Scientist: How does a small protein grip a surface where exposed aromatic rings lie among charged side chains? The target is a Pseudomonas polymerase nucleotidyl transferase domain-containing protein.

Target sequence: MSLSAIIFSLEQLAVGDFKEVILADGGHVSFGKPFRGSIREGDSDIWLALHSKDVIDEFYDAEDLQEWEDVLGAVPQVMIEVNLDHTEHAKLMYLKVFLSFAKAWPCILYDVDDAVLSYSSVLEKYKALLG

Starting 81-residue minibinder: PDLDAMTSAERIAYFIREMKLTLAELEKVAPPREYKKLNTEYRLFVYNVEMDPGSDLRDLAALGYQKLTFLRGRLAELRAQ

Computed backbone of the complex, before any changes:
Amino acid sequence: MSLSAIIFSLEQLAVGDFKEVILADGGHVSFGKPFRGSIREGDSDIWLALHSKDVIDEFYDAEDLQEWEDVLGAVPQVMIEVNLDHTEHAKLMYLKVFLSFAKAWPCILYDVDDAVLSYSSVLEKYKALLG
Amino acid sequence: PDLDAMTSAERIAYFIREMKLTLAELEKVAPPREYKKLNTEYRLFVYNVEMDPGSDLRDLAALGYQKLTFLRGRLAELRAQ
């Protein structure tokens, strides 16, 4: 299990949109470089970074991209890298922030267990963790 | 080393060096697919540090600490198998 996940958007998502979602979820973004943010709830943290398609192409090989394209039905336009701290609450937090992005953009989650999840699958998982 | 005596920038450099060393050991014992994923996450962390000269480095240092701690724990788990 990795402490890292990926939110893919099939549509462009500007730095301003990224910032607005993070701030609305109670997080903060780096001053002067608003492509990074973080959200803290109690003693739990998650960190987010917005990456363009050029970064996707640089860090992931053709096999990874083809696997994702097969599931997504299109080439992802944007990647939001999400990193979790060691807490169990962070596993709830990152699903919540995915749902916040997915309200406005067609997003897919590559979760911490290497599963590729649609919006509805993430919503089910989030509700199950709430109990 | 005494992390409390370091600046955020010094801590990040230490974490990058230690993550690289830990990944070299992980390459020897981890399944190839897991190693590839962990190494890509490391490369992305280094990229994030290098592309943001005006950012608040405290968040990167906190994240670097979490990433190094995870890699060390995973290495210990795999060695115990």

Colleague: It has to cover the greasy parts while giving buried polar groups partners. Every structure and binding effect we discuss is computed, not measured. Each mutant of the binder is compared with its parent, the best design so far.

Scientist: Binder Lys36, in helix 2, pairs with target Asp61 and Asp64, and Met51 grazes target Lys33 and Phe35. In helix 3, Phe70 covers the target's first three residues. Does binding rise with K36A, M51Q and F70W?

Colleague: No, predicted binding stays about flat, so the parent stands. Both salt bridges vanish, Gln51 remains peripheral, and Trp70 meets target Leu3 and His86. Gains may offset losses.

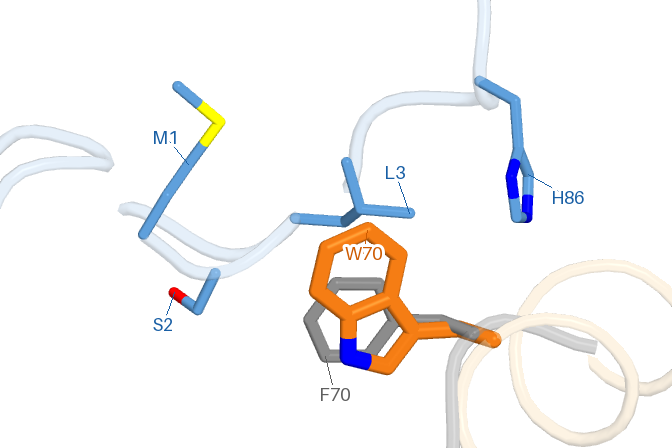
F70W beside target Met1, Leu3 and His86, with the old side chain gray, the new orange and the target blue. Dashes in these pictures mark polar contacts in a single prediction; the text counts only contacts that most of the models share.

Scientist: Lys37, in helix 2, touches target Ser2 and pairs with Asp114. Is K37N harmful or helpful?

Colleague: Roughly neutral in the prediction, and it isn't kept. Asn37 hardly reaches target Asp114, but new contacts elsewhere may compensate.

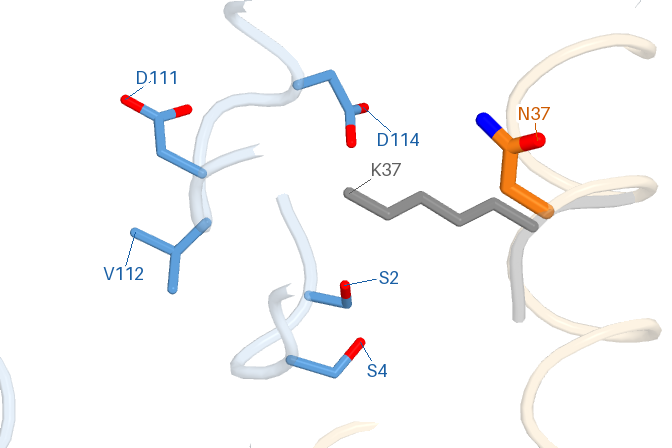
K37N near target Ser2 and Asp114.

Scientist: Are K36H, E41T and Q66Y bad news? Lys36 has its salt bridges, helix 2's Glu41 hydrogen-bonds to target Ser2, and helix 3's Gln66 contacts target Trp47, Asp85 and His86.

Colleague: Neither good nor bad for predicted binding, so the parent stays. His36 bonds to target Asp64, Thr41 loses contact, and Tyr66 lies against target Asp85 and His86. Binder Arg33 takes over the salt bridges, perhaps cushioning the losses.

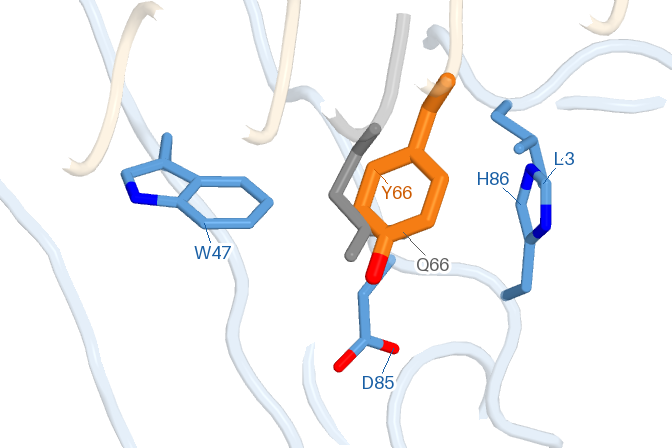
Q66Y near target Trp47, Asp85 and His86.

Scientist: What happens to affinity with K37R, E41Q and D56N? Lys37 and Glu41 hold target Asp114 and Ser2, while Asp56, in a binder loop, grazes target Arg36.

Colleague: Predicted affinity rises, and this becomes the parent. Arg37 keeps the salt bridge, rests against target Tyr110 and bonds to the target backbone at Ser4 and Asp111. Gln41 preserves the old contacts, while Asn56 bonds to target Ser30 and leans on Arg36. The added hydrogen bonds plausibly help, though no mutation is isolated.

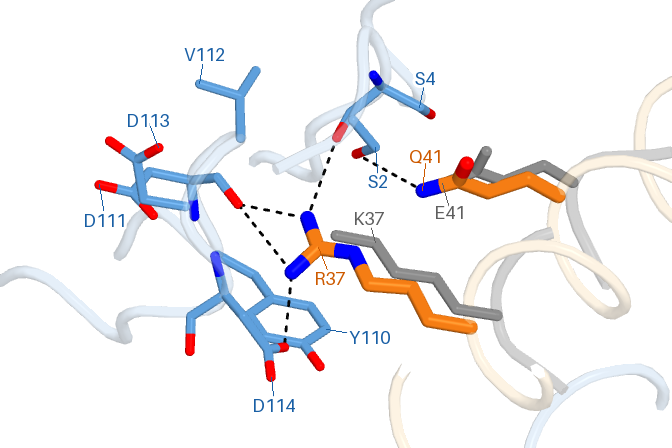
K37R and E41Q near target Ser2, Ser4, Tyr110 and Asp114.

Scientist: Suppose I introduce R43Y, L44W and Q66A. Helix 2's Arg43 and Leu44 touch target Phe59, with the leucine also against Glu81, and Gln66 bonds to target His86. What happens to binding?

Colleague: It is predicted to decrease sharply. Tyr43 still meets target Phe59, Trp44 adds target His51, Val55 and Tyr60, and Ala66 nearly loses contact. Crowding at 44 or the loss at 66 could be responsible.

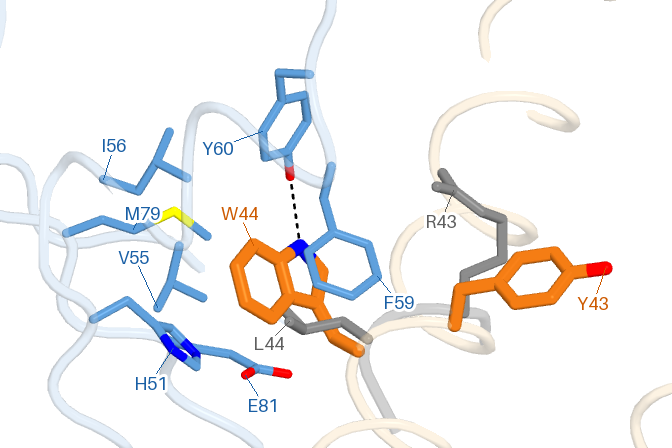
L44W and R43Y near target Phe59, Tyr60 and Glu81.

Scientist: Does binding rise if L44R and Q66R replace that same leucine and glutamine?

Colleague: No, modelled binding falls steeply. Arg44 forms a salt bridge with target Glu81, but Arg66 makes only glancing contacts and binder Arg37 loses its bonds to the target backbone. The new ion pair may not repay the cost of burying charge.

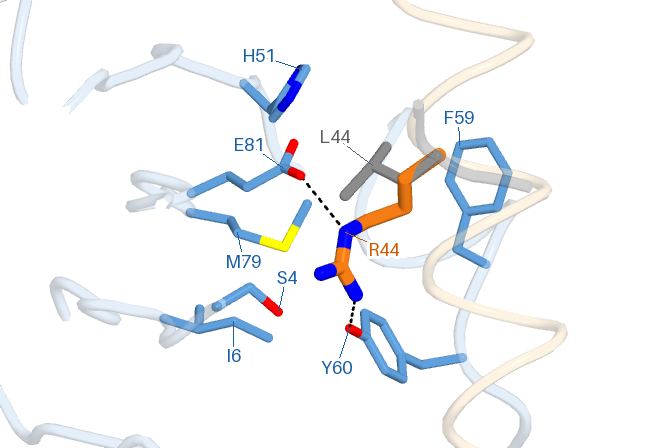
L44R near target Ser4, Tyr60 and Glu81.

Scientist: Is L44E alone, replacing the leucine against target Phe59 and Glu81, harmful or helpful?

Colleague: Very harmful, by prediction. Glu44 bonds to target Tyr60 but sits close to target Glu81. Repulsion and the loss of a hydrophobic side chain probably outweigh that bond.

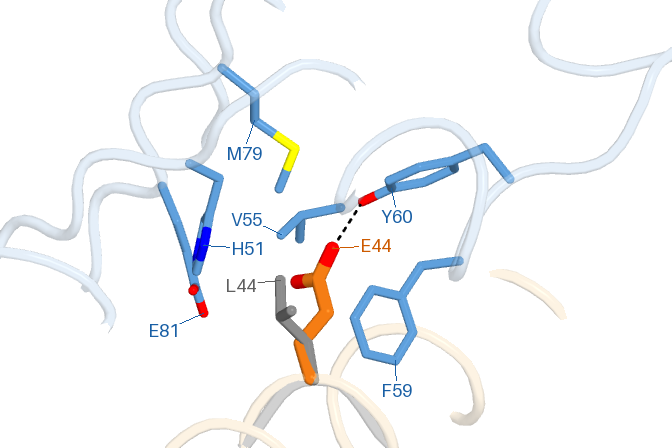
L44E near target Phe59, Tyr60 and Glu81.

Scientist: Asp59, in helix 3, rests on target Trp47. Is D59L bad news?

Colleague: No, computed binding is about unchanged, and it isn't adopted. Leu59 touches the same ring, while binder Asp52 loses its salt bridge to target Arg36, possibly cancelling any hydrophobic gain.

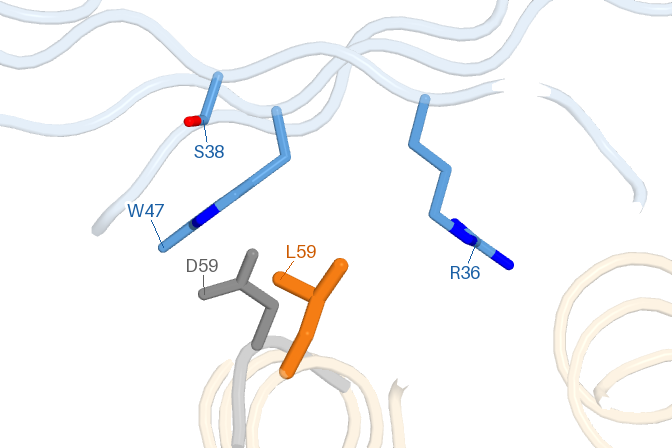
D59L near target Arg36, Ser38 and Trp47.

Scientist: What happens to affinity with R37Y and L44Y, replacing the arginine on target Asp114 and the leucine on target Phe59?

Colleague: Predicted affinity falls drastically. No reliable bound arrangement emerges, so contacts can't explain the drop.

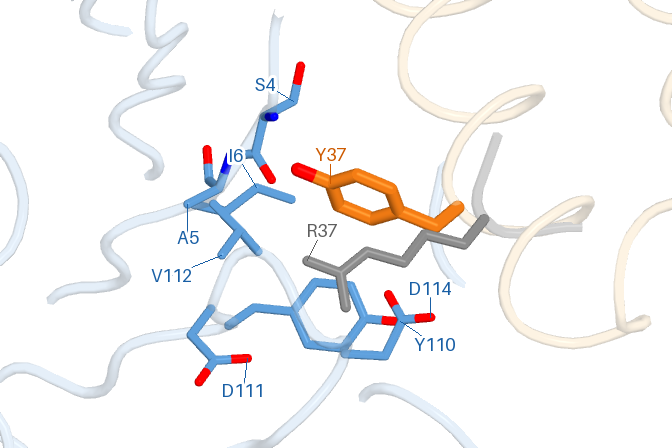
R37Y with target Ser4, Tyr110 and Asp114.

Scientist: Say I introduce Q66M, K67Q and F70V along helix 3. The old residues contact target His86, Asn83 and the first three residues, respectively. What does binding do?

Colleague: It is expected to decrease. Met66 keeps target Trp47 and Asp85 but drops the His86 bonds, Gln67 disengages, and Val70 reaches only target Leu3. The helix probably loses grip, though the blame can't be divided.

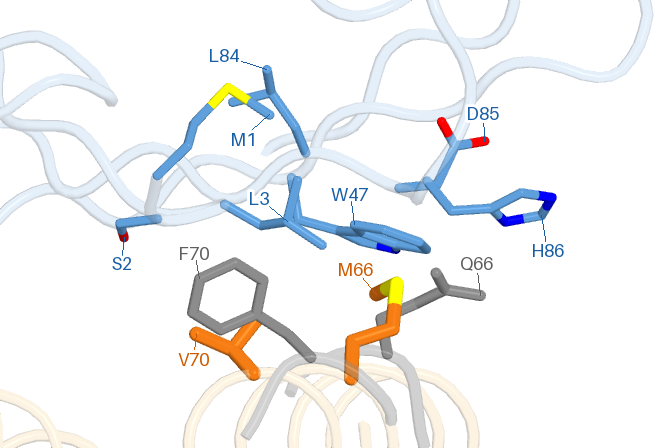
Q66M and F70V near target Leu3, Trp47 and His86.

Scientist: In helix 2, Arg33 pairs with target Glu67 and Asp114, and Asn48 bonds to target Glu81. In the loop, Asp52 pairs with target Arg36. Does binding rise after R33A, N48W and D52R?

Colleague: No, it falls heavily in the prediction. Trp48 spreads across target Arg36, Trp47 and their neighbours, but those salt bridges disappear and Arg52 scarcely meets the target. Lost charge pairing or excess bulk could explain it.

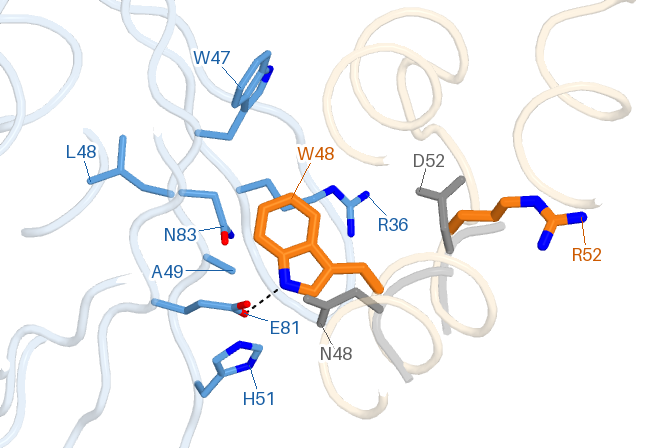
N48W and D52R near target Arg36, Trp47 and Glu81.

Scientist: Thr40, in helix 2, sits against target Phe59 and Tyr60, and Phe70 covers the target's amino terminus. Are T40W and F70W harmful or helpful?

Colleague: The pair is predicted to be very harmful. Trp40 loses target Phe59, while Trp70 adds contacts. Since an earlier mutant tolerates F70W, bulk at 40 is the likelier culprit.

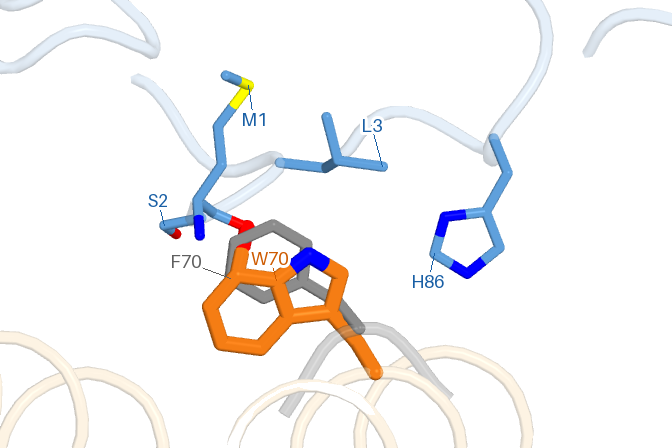
F70W near target Met1, Ser2, Leu3 and His86.

Scientist: Are L63I and Q66L bad news? In helix 3, Leu63 touches target Trp47 and Asn83, while Gln66 touches target Trp47 and Asp85 and bonds to His86.

Colleague: No, they're good news for predicted binding, and both carry forward. Each keeps its packing partners, the bonds to target His86 go, and binder Ala62 now meets target Trp47. A snugger hydrophobic cover for that ring may be the reason, but neither mutation is tested alone.

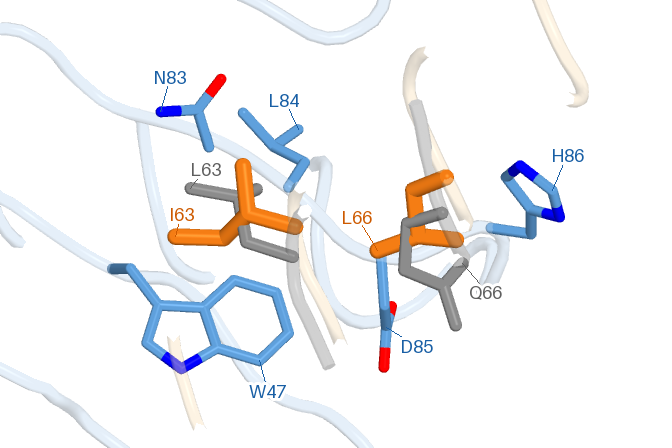
Q66L and L63I near target Trp47, Asn83 and Asp85.

Scientist: What happens to affinity with L44E, D52K and D59G? The old residues engage target Phe59, Arg36 and Trp47, respectively.

Colleague: Computed affinity plunges, leaving no trustworthy complex to inspect. L44E might be enough, given its effect alone.

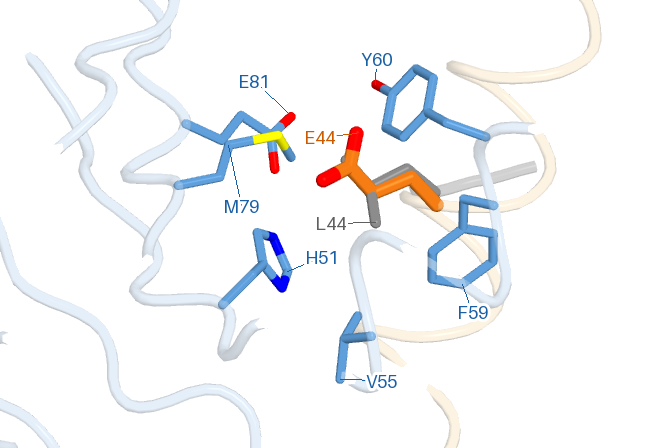
L44E with target Phe59, Met79 and Glu81.

Scientist: Binder Gln41 bonds to target Ser2. If I introduce Q41E, restoring the starting residue, what happens to binding?

Colleague: Predicted binding increases, making this the parent. Glu41 keeps that bond and touches target Ser4, and binder Arg37 regains backbone bonds that lapse in the L63I, Q66L mutant. A carboxylate may accept the serine's hydrogen bond more strongly. This suggests E41Q isn't the source of the earlier gain.

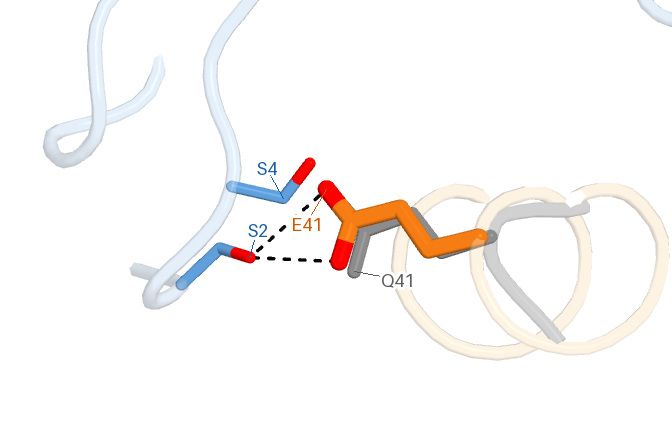
Q41E near target Ser2 and Ser4.

Scientist: Binder Asn48 touches target Pro34 and bonds to Glu81. Does binding rise after N48Q?

Colleague: No, modelled binding stays about level, and the parent remains. Gln48 keeps both partners and adds target His51 and Arg36, so contacts alone don't explain the tie.

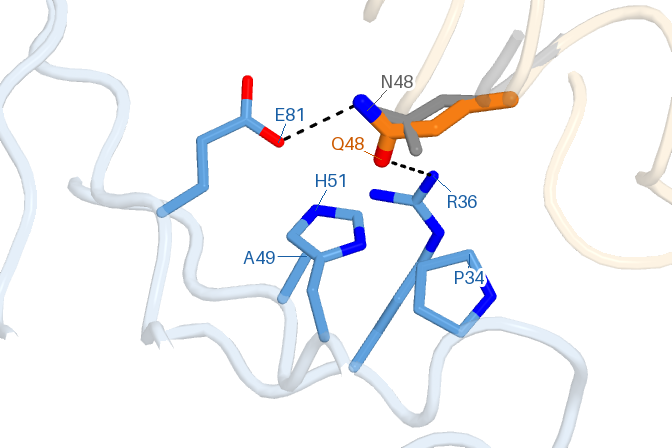
N48Q near target Pro34, Arg36, His51 and Glu81.

Scientist: Glu77, in helix 3, has no lasting target contact. Is E77R harmful or helpful?

Colleague: Neither, by prediction, and it isn't kept. Arg77 also finds no partner, presumably because it lies outside the interface.

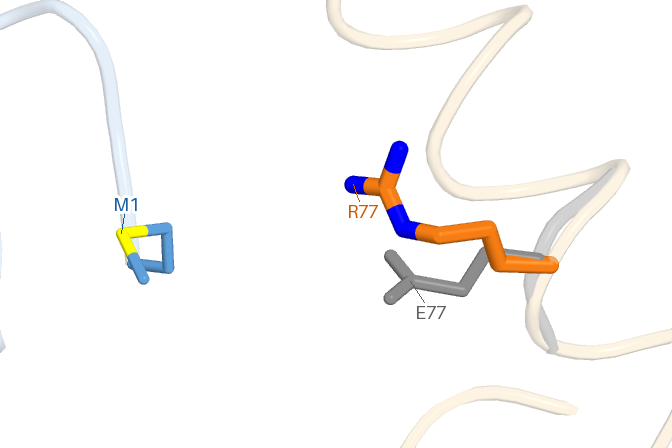
E77R with target Met1.

Scientist: Which design ranks best overall?

Colleague: The one carrying K37R, D56N, L63I and Q66L. Its predicted binding is far better than the start's, and its interface is modelled with confidence.

Its sequence: PDLDAMTSAERIAYFIREMKLTLAELEKVAPPREYKRLNTEYRLFVYNVEMDPGSNLRDLAAIGYLKLTFLRGRLAELRAQ

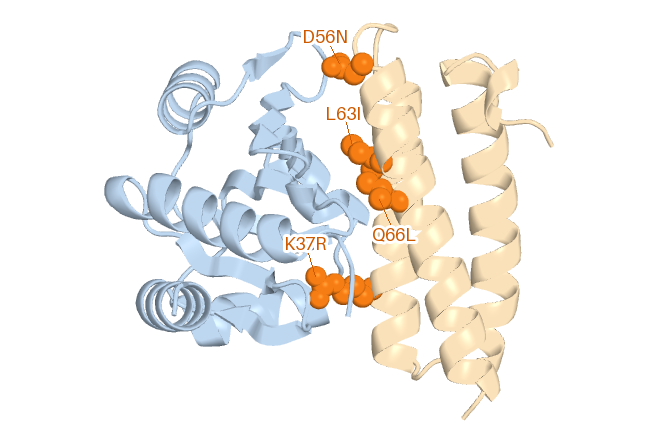
The final complex, with the target pale blue, the binder pale orange and side chains that differ from the start as orange spheres.

Scientist: What does this target want from a binder?

Colleague: The predictions favor moderately sized side chains over two aromatic patches. Binder Thr40 and Leu44, flanked by Arg43 and Tyr47, cover target Phe59. Binder Ala62, Ile63 and Leu66 cover target Trp47, and an aromatic residue at 70 lies on the target's amino terminus.

Around these, they favor matched polar partners: Arg37 for target Asp114 and nearby backbone, Glu41 over glutamine for target Ser2, and Asn56 for target Ser30. Binder Asn48 and Lys67 add bonds to target Glu81 and Asn83. The support for the changes at 37, 56, 63 and 66 comes from combined mutations.

They argue most clearly against glutamate at 44, beside target Glu81. Combined mutants also warn against arginine or large aromatics there, tryptophan at 40 or 48, and stripping several helix 3 contacts at once. A larger side chain that touches more of the target doesn't necessarily improve predicted binding.